# Editing a minibinder against a tail assembly chaperone

The target is the tail assembly chaperone E/41/14-like protein from Blastomonas.

Target sequence: MAAQTIHRLKHPVALQFRQSDGSIRDESITELKLRRPAARDLRLVDSYGSQMVGMMIALIAALSGQEIEVIEKLDAEDFGDLSDVVSDFLPDGPKTGATG

Starting minibinder: SADFLNRSIERLERIVRRFEETGELPAALRRYIRPQELNGRRYLQLRDADGELVNFRPNDFVEFVRRHPRPPYAEILRLLQ

The two are predicted to dock like this:
């Protein structure tokens, strides 16, 4: 099994659970587990071109096993933090802030 | 009939119990049910008849299916025959 990184959310996200009687109860997502990417996950970089936010949403969804709809609910602060984590998994690519 | 539903539900209960313990779900069910884990607890994720994402704790799922043996849940029960 590939190693996973656990990221605790600063702003928990509500996930709706259907109960046995058909009613909805919210449960808070307080953390996401991210697996390391396989090569197939990196195809998402090529698929999105210059759509950087959409690409990162798709990558986080793929690596966490959550649907895109769930990742789209993240607070921007948590999304930024997760994007930094995912960027550490990627090959040496965009040189944002890099000195060499 | 009621006997068919009861046997299918009993089989679903066993599968769900094993999923809670091991994380394993039969391949036939994975076409309809995505196994998930959050905050150290396992849950089941599906699309309902309208295509909307629906999440269940394992025990709630079994009882919900018992009460709603119609699509898409009837199809899950049919796979357990």
């Amino acid at each position: 099994m590939a190693a996973q990184t656990i990221h605790r959310l600063k702003h928990p996200v509500a996930l709706q659970f259907r109960q046995s009687d058909g009613s909805i109860r919210d449960e808070s997502i307080t953390e996401l587990k991210l697996r390391r990417p396989a090569a197939r996950d990196l195809r998402l970089v090529d698929s999105y071109g210059s759509q950087m936010v959409g690409m990162m949403i798709a990558l986080i969804a793929a690596l966490s096993g959550q649907e895109i709809e769930v990742i789209e609910k993240l607070d921007a602060e948590d999304f930024g933090d997760l994007s930094d984590v995912v960027s550490d998994f990627l090959p040496d690519g965009p040189k944002t802030g890099a000195t060499g | 009939s009621a006997d068919f539903l009861n046997r299918s539900i009993e089989r679903l209960e066993r599968i769900v119990r094993r999923f809670e313990e091991t994380g394993e779900l039969p391949a036939a069910l994975r076409r309809y049910i995505r196994p998930q884990e959050l905050n150290g607890r396992r849950y089941l994720q599906l699309r309902d008849a309208d295509g909307e994402l629906v999440n269940f704790r394992p025990n709630d799922f079994v009882e919900f299916v018992r009460r709603h043996p119609r699509p898409p849940y009837a199809e899950i029960l049919r796979l357990l025959q």

All structures and binding outcomes here are computed predictions, and none has been measured.

## The binder's strands and third helix

How does a design with R34N and F56E fare against the starting sequence, our first reference? It is predicted to fare far worse. In the reference, Arg34 on the binder's first strand hydrogen-bonds to the backbone of target Gly65 and forms a salt bridge with target Glu67. Phe56, on the binder's third strand, rests against target Arg18. The edited binder cannot be placed reliably on the target, so its contacts are unknown, and either edit could be responsible.

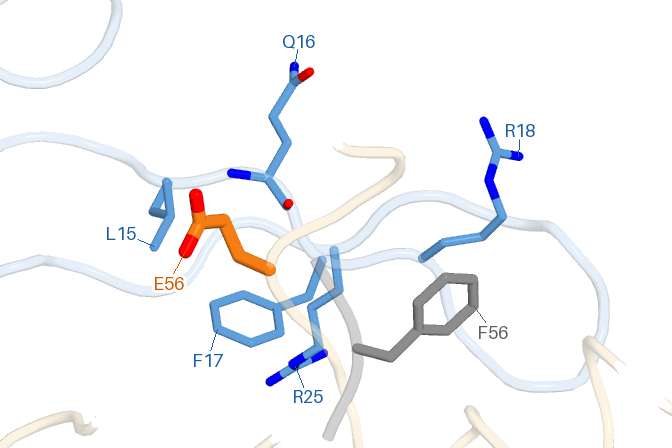
F56E is laid onto the reference's pose near target Phe17 and Arg18, with the old side chain gray, the new one orange and target residues blue. Each close-up shows one of several predicted models, with close polar atoms joined by dashes; the text follows the consensus of the predictions, so the two can differ.

Is Q36K, on the first strand, tolerated without loss of affinity? Yes, predicted affinity is about the same. Like the glutamine, the lysine bonds to the backbone of target Gly65, and it adds a salt bridge to target Glu67, which binder Gln45 now also touches. These extra contacts bring no clear benefit, and the reference stays.

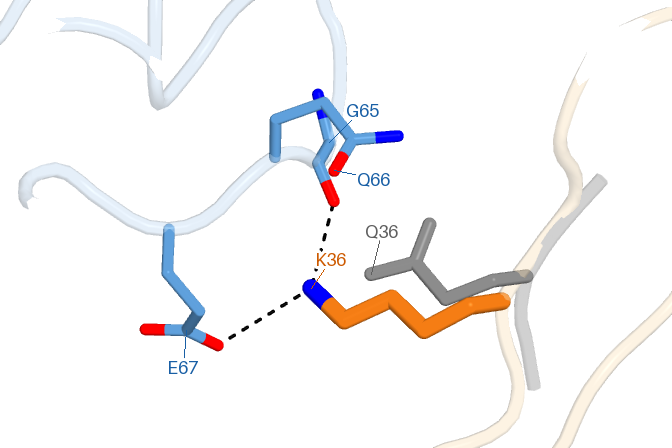
Q36K is shown beside target Gly65, Gln66 and Glu67.

Does F64Y, in the third helix, do anything to binding at all? Not really: it is modelled as neutral and is not kept. Both rings lie against target Arg18, Ser20 and Gly22, and tyrosine's hydroxyl finds no new partner.

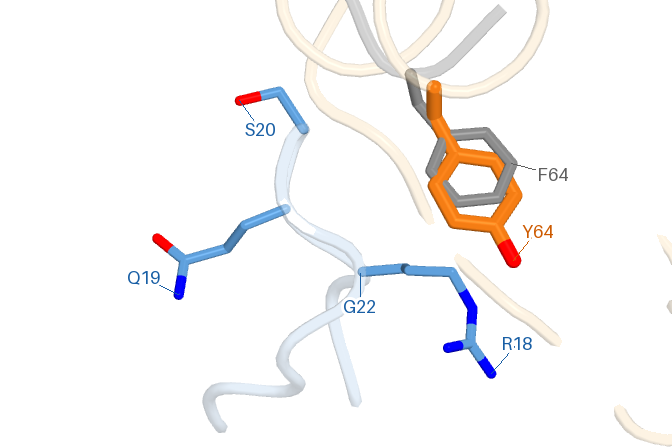
F64Y is shown with target Arg18, Ser20 and Gly22.

How does R47M with R67K compare with the reference? Its predicted binding is worse, so both edits are dropped. Arg47, on the binder's second strand, forms salt bridges with target Glu67 and Glu69, while the uncharged methionine makes no lasting contact. Binder position 67 only grazes target Ser20 and Asp21 with either side chain. The lost charge pairing is the likelier cause, though this design does not isolate it.

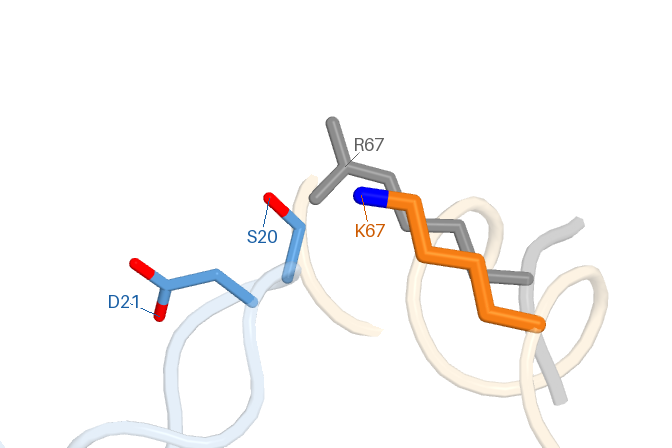
R67K is shown near target Ser20 and Asp21.

## Around the target's Glu67 and Ser20 loops

Can the binder take R34K without losing affinity? Yes, and predicted affinity even improves, making this the new reference. Lysine keeps the positive charge, the hydrogen bond to the backbone of target Gly65 and the salt bridge with target Glu67. The unchanged contacts do not explain the gain.

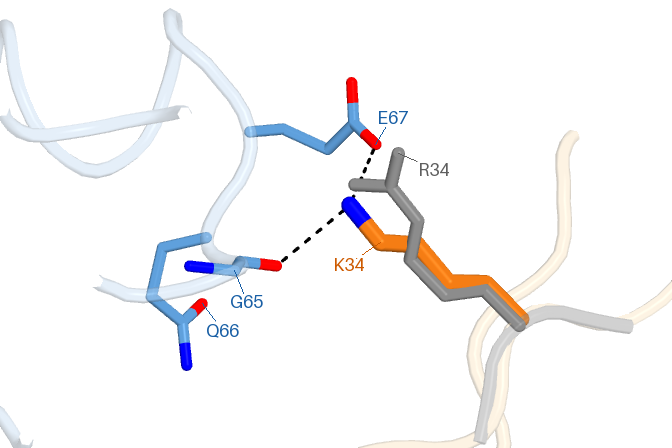
R34K is shown beside target Gly65, Gln66 and Glu67.

Do L53A and E63K together affect binding? Yes, they are predicted to weaken it, and neither is kept. Leu53, on the binder's third strand, leans on target Glu67, which alanine seems too short to reach. Binder Lys34 also loses its bond to target Gly65. In the third helix, binder position 63 touches target Ser20 with either charge. Lost packing is a plausible cause, but the charge reversal may contribute.

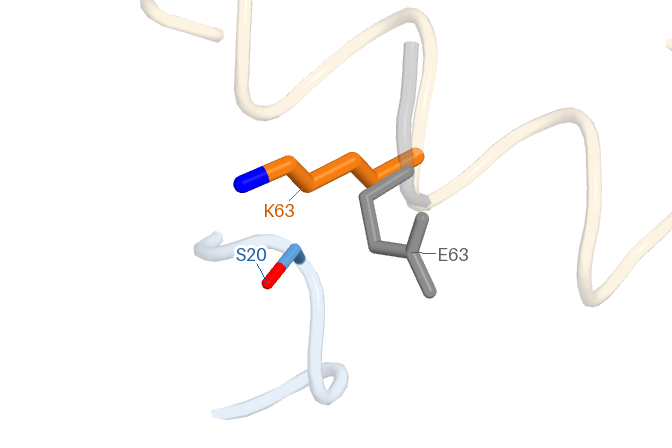
E63K is shown next to target Ser20.

How does F64Y fare now that the binder carries Lys34? It fares about equally in the prediction, and the reference stands. The ring still meets target Arg18, Ser20 and Gly22. Elsewhere, binder Arg41 gains a salt bridge with target Glu27, while binder Leu38 loses touch with target Phe17.

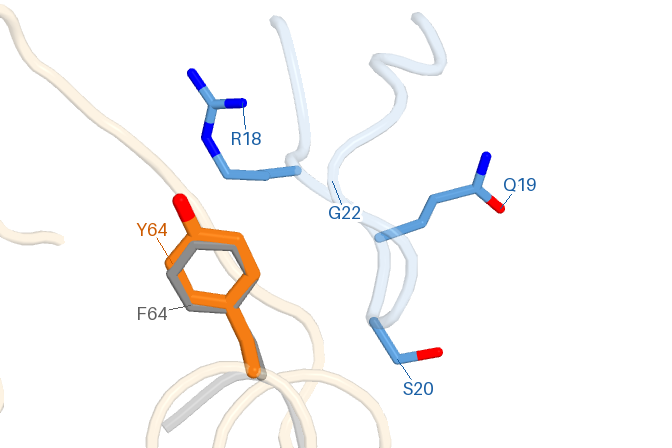
F64Y is drawn among target Arg18, Gln19, Ser20 and Gly22.

## The strands of both partners and their neighboring loops

Are Q36F and N55E tolerated together? No, predicted affinity falls sharply, and both are discarded. In the reference, binder Gln36 bonds to the backbone of target Gly65. Asn55, on the binder's third strand, sits against target Leu15 and Phe17 and hydrogen-bonds to the backbone of target Gln16 and Arg18. A phenylalanine side chain cannot donate a hydrogen bond, and glutamate may bring a charge into a greasy spot. Both ideas are inferences, since no trustworthy bound arrangement emerges for this design.

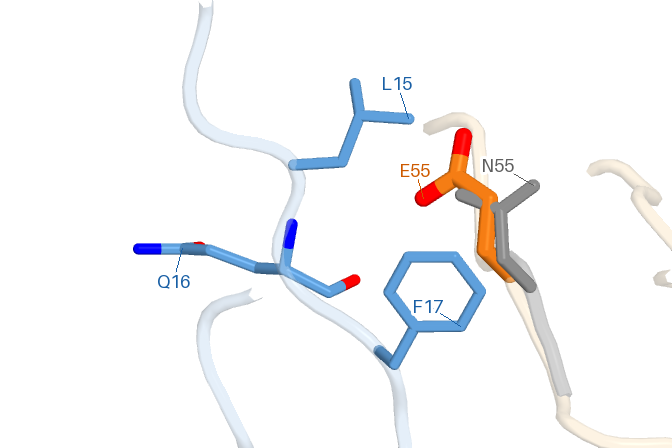
N55E is shown with target Leu15, Gln16 and Phe17.

Does K34R with L44F change binding? Yes, computed binding weakens, so the reference is unchanged. Arginine at binder position 34 retains the salt bridge to target Glu67 but here lacks the bond to target Gly65, and binder Leu38 parts from target Phe17. Position 44, on the binder's second strand, has no stable target contact either way. The result fits the earlier preference for Lys34, although L44F may share the blame.

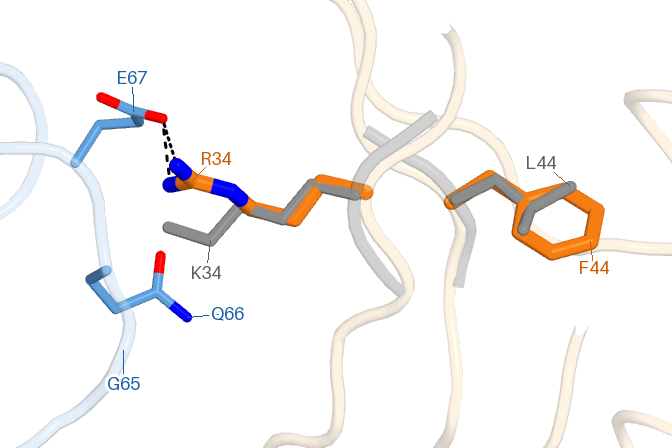
K34R and L44F are shown with target Gly65, Gln66 and Glu67.

How does R57F, in the loop after the third strand, compare with the reference? It is predicted to do about as well and is not adopted. Binder Arg57 lies on target Phe17 and pairs with target Glu27, but sits near the like charge of target Arg25. Phenylalanine packs against both Phe17 and Glu27. The added packing and relief from repulsion may offset the lost salt bridge.

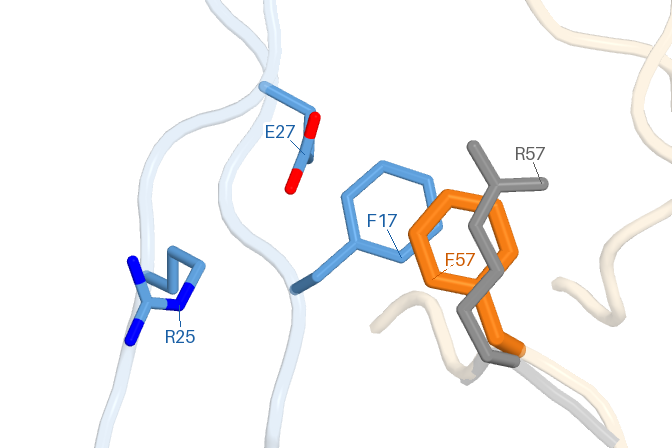
R57F is shown with target Phe17, Arg25 and Glu27.

Is affinity preserved with R47Q and R67E? No, modelled affinity drops, and the edits are set aside. Glutamine at binder position 47 gives up the salt bridges to target Glu67 and Glu69, and binder Lys34 loses its bond to target Gly65. Binder position 67 loses only a faint brush with target Ser20 and Asp21. Suspicion again falls on removing the binder's Arg47.

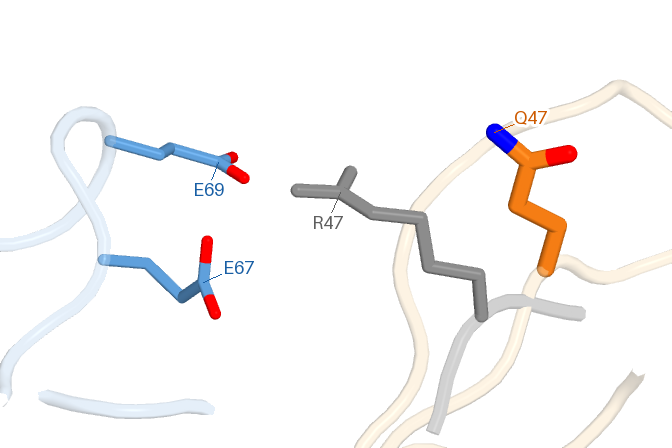
R47Q is shown near target Glu67 and Glu69.

Does R47W alone do anything to binding? Yes, it is expected to weaken it, so the binder keeps Arg47. Tryptophan rests against target Glu69 but replaces neither salt bridge, and binder Asn55 loses contact with target Leu15. This edit isolates position 47 and suggests that the acidic patch favors positive charge over bulk, which fits the methionine and glutamine designs too.

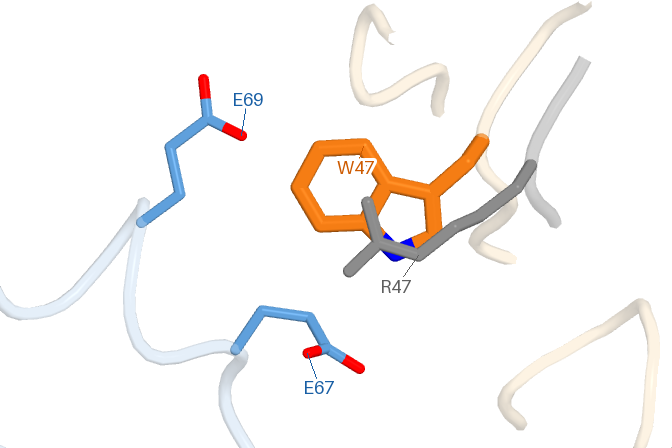
R47W is shown near target Glu67 and Glu69.

## Around the target's Phe17 and Arg18

How do F64Y and E75R fare against the reference? Predicted binding is about equal, and neither is carried forward. Tyrosine reproduces phenylalanine's contacts with target Arg18, Ser20 and Gly22. Position 75, in the binder's fourth helix, makes no sustained target contact with either charge.

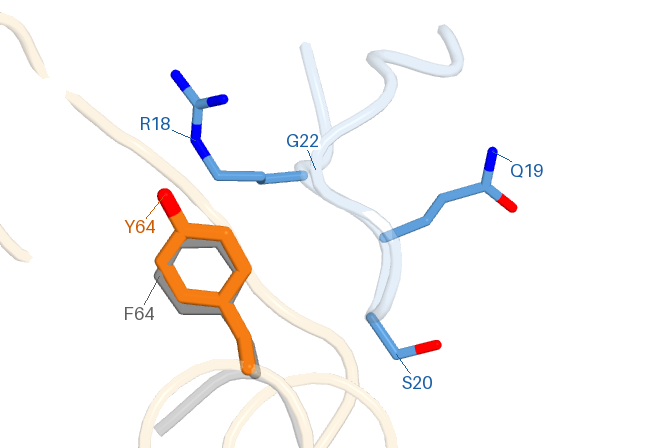
F64Y is shown beside target Arg18, Ser20 and Gly22.

Are Q36K and Y43I tolerated without loss of affinity? Yes, predicted affinity rises, and this design becomes the reference. Binder Lys36 keeps the bond to target Gly65 and adds packing and a salt bridge with target Glu67. On the binder's second strand, Ile43 holds on to target Phe17 but gives up tyrosine's contact with target Leu15 and hydrogen bond to target Gln66.

Other contacts shift too. Binder Glu37, Asn39 and Asn55 gain backbone-mediated hydrogen bonds with target Gln66, Thr30 and Gln16, respectively. Binder Lys34 lets go of target Gly65, binder Arg47 of target Glu67, and binder Asn55 of target Leu15. The smaller isoleucine may let the backbones settle together. Q36K alone is neutral in the starting design, but the gain could come from Y43I or from the combination.

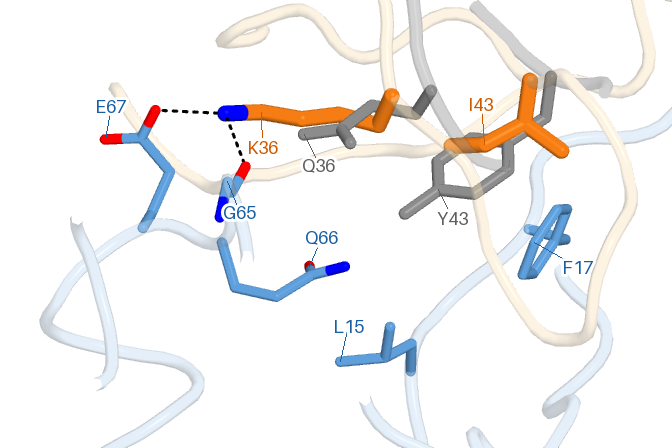
Q36K and Y43I are shown with target Leu15, Phe17, Gly65, Gln66 and Glu67.

Do I15V and R57F make any difference to binding? Yes, they are predicted to strengthen it, and both join the reference. Phenylalanine at binder position 57 again trades the salt bridge with target Glu27 for packing while staying on target Phe17, and binder Asn55 regains target Leu15. Position 15, in the binder's first helix, has no persistent target contact before or after. Since R57F alone is neutral in an earlier reference, the benefit may depend on I15V or on the reshaped interface.

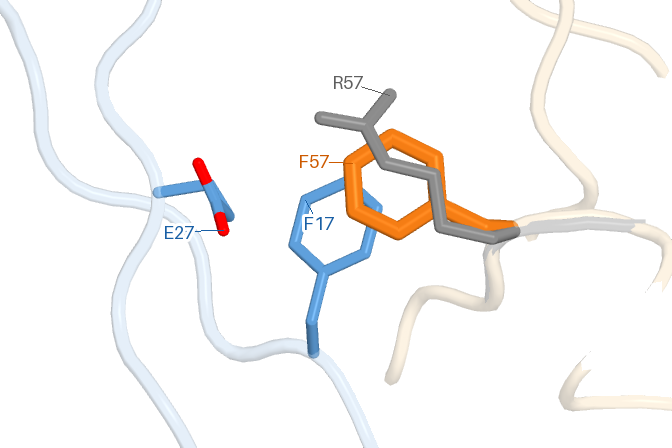
R57F is shown against target Phe17 and Glu27.

How does E10A with F64Y compare? Computed binding is about the same, so the reference holds. Position 10, in the binder's first helix, does not engage the target with either residue. Binder Phe64 now touches only target Arg18 and Gly22. Tyrosine adds target Ser20, while binder Asn55 slips off target Leu15.

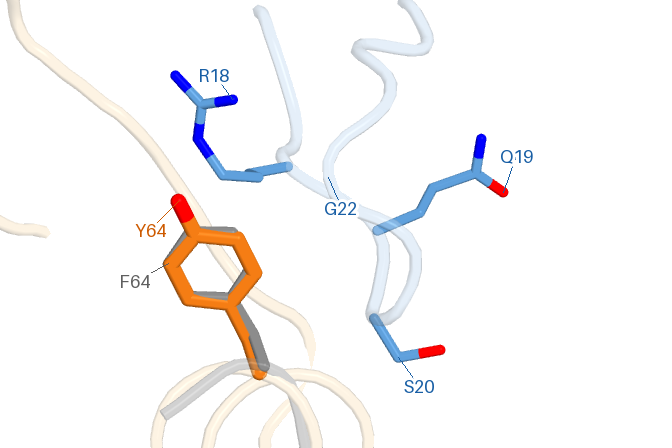
F64Y is drawn with target Arg18, Ser20 and Gly22.

Is F64Y by itself tolerated in this reference? Yes, with predicted affinity essentially unchanged, and the binder keeps Phe64. Tyrosine again adds target Ser20 to the contacts with target Arg18 and Gly22, to no evident advantage.

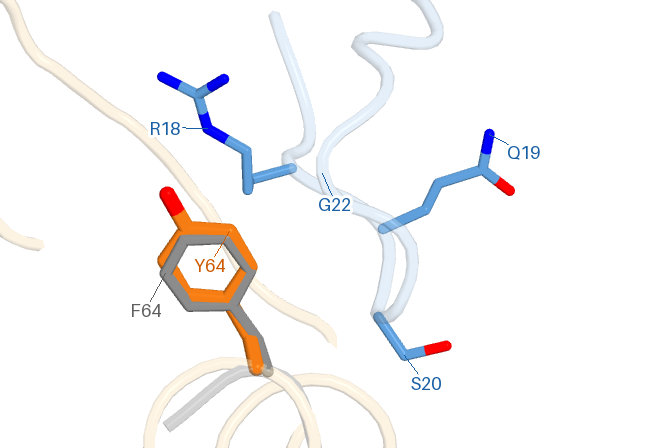
F64Y is shown near target Arg18, Gln19, Ser20 and Gly22.

## The whole interface

The best design carries I15V, R34K, Q36K, Y43I and R57F. It is predicted to bind far better than the start, with a confidently modelled interface.

Final sequence: SADFLNRSIERLERVVRRFEETGELPAALRRYIKPKELNGRRILQLRDADGELVNFFPNDFVEFVRRHPRPPYAEILRLLQ

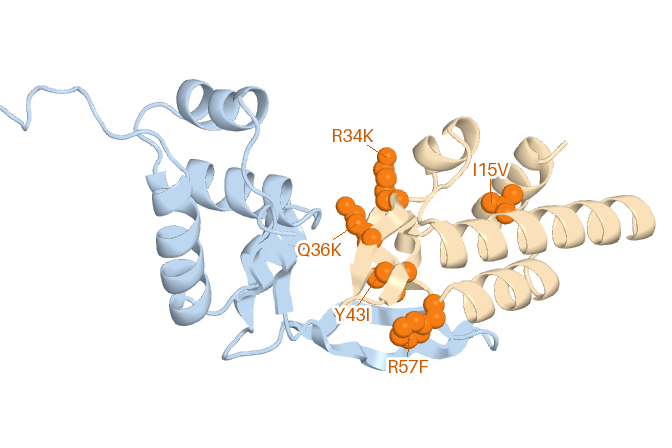
The final complex shows the target in pale blue and the binder in pale orange, with side chains that differ from the start as orange spheres.

The predictions favor positive side chains facing target Glu67 and Glu69: lysine over arginine at binder position 34, arginine at 47, and lysine at 36 when paired with Ile43. Around target Phe17, they favor a nonpolar cluster of binder Leu38, Ile43 and Phe57, though the last two bring gains only alongside other edits. Binder Asn39 and Asn55 supply hydrogen bonds to the target's backbone, and binder Glu37 pairs with target Lys33. Binder Phe56 and Phe64 cover target Arg18, with tyrosine serving about equally at 64.

The clearest thing to avoid is an uncharged residue at binder position 47. On the less certain evidence of paired edits, the predictions also disfavor shrinking Leu53, reversing the charge at 63, removing the charge at 34, placing phenylalanine at 36, and putting glutamate at 55 or 56 of the binder.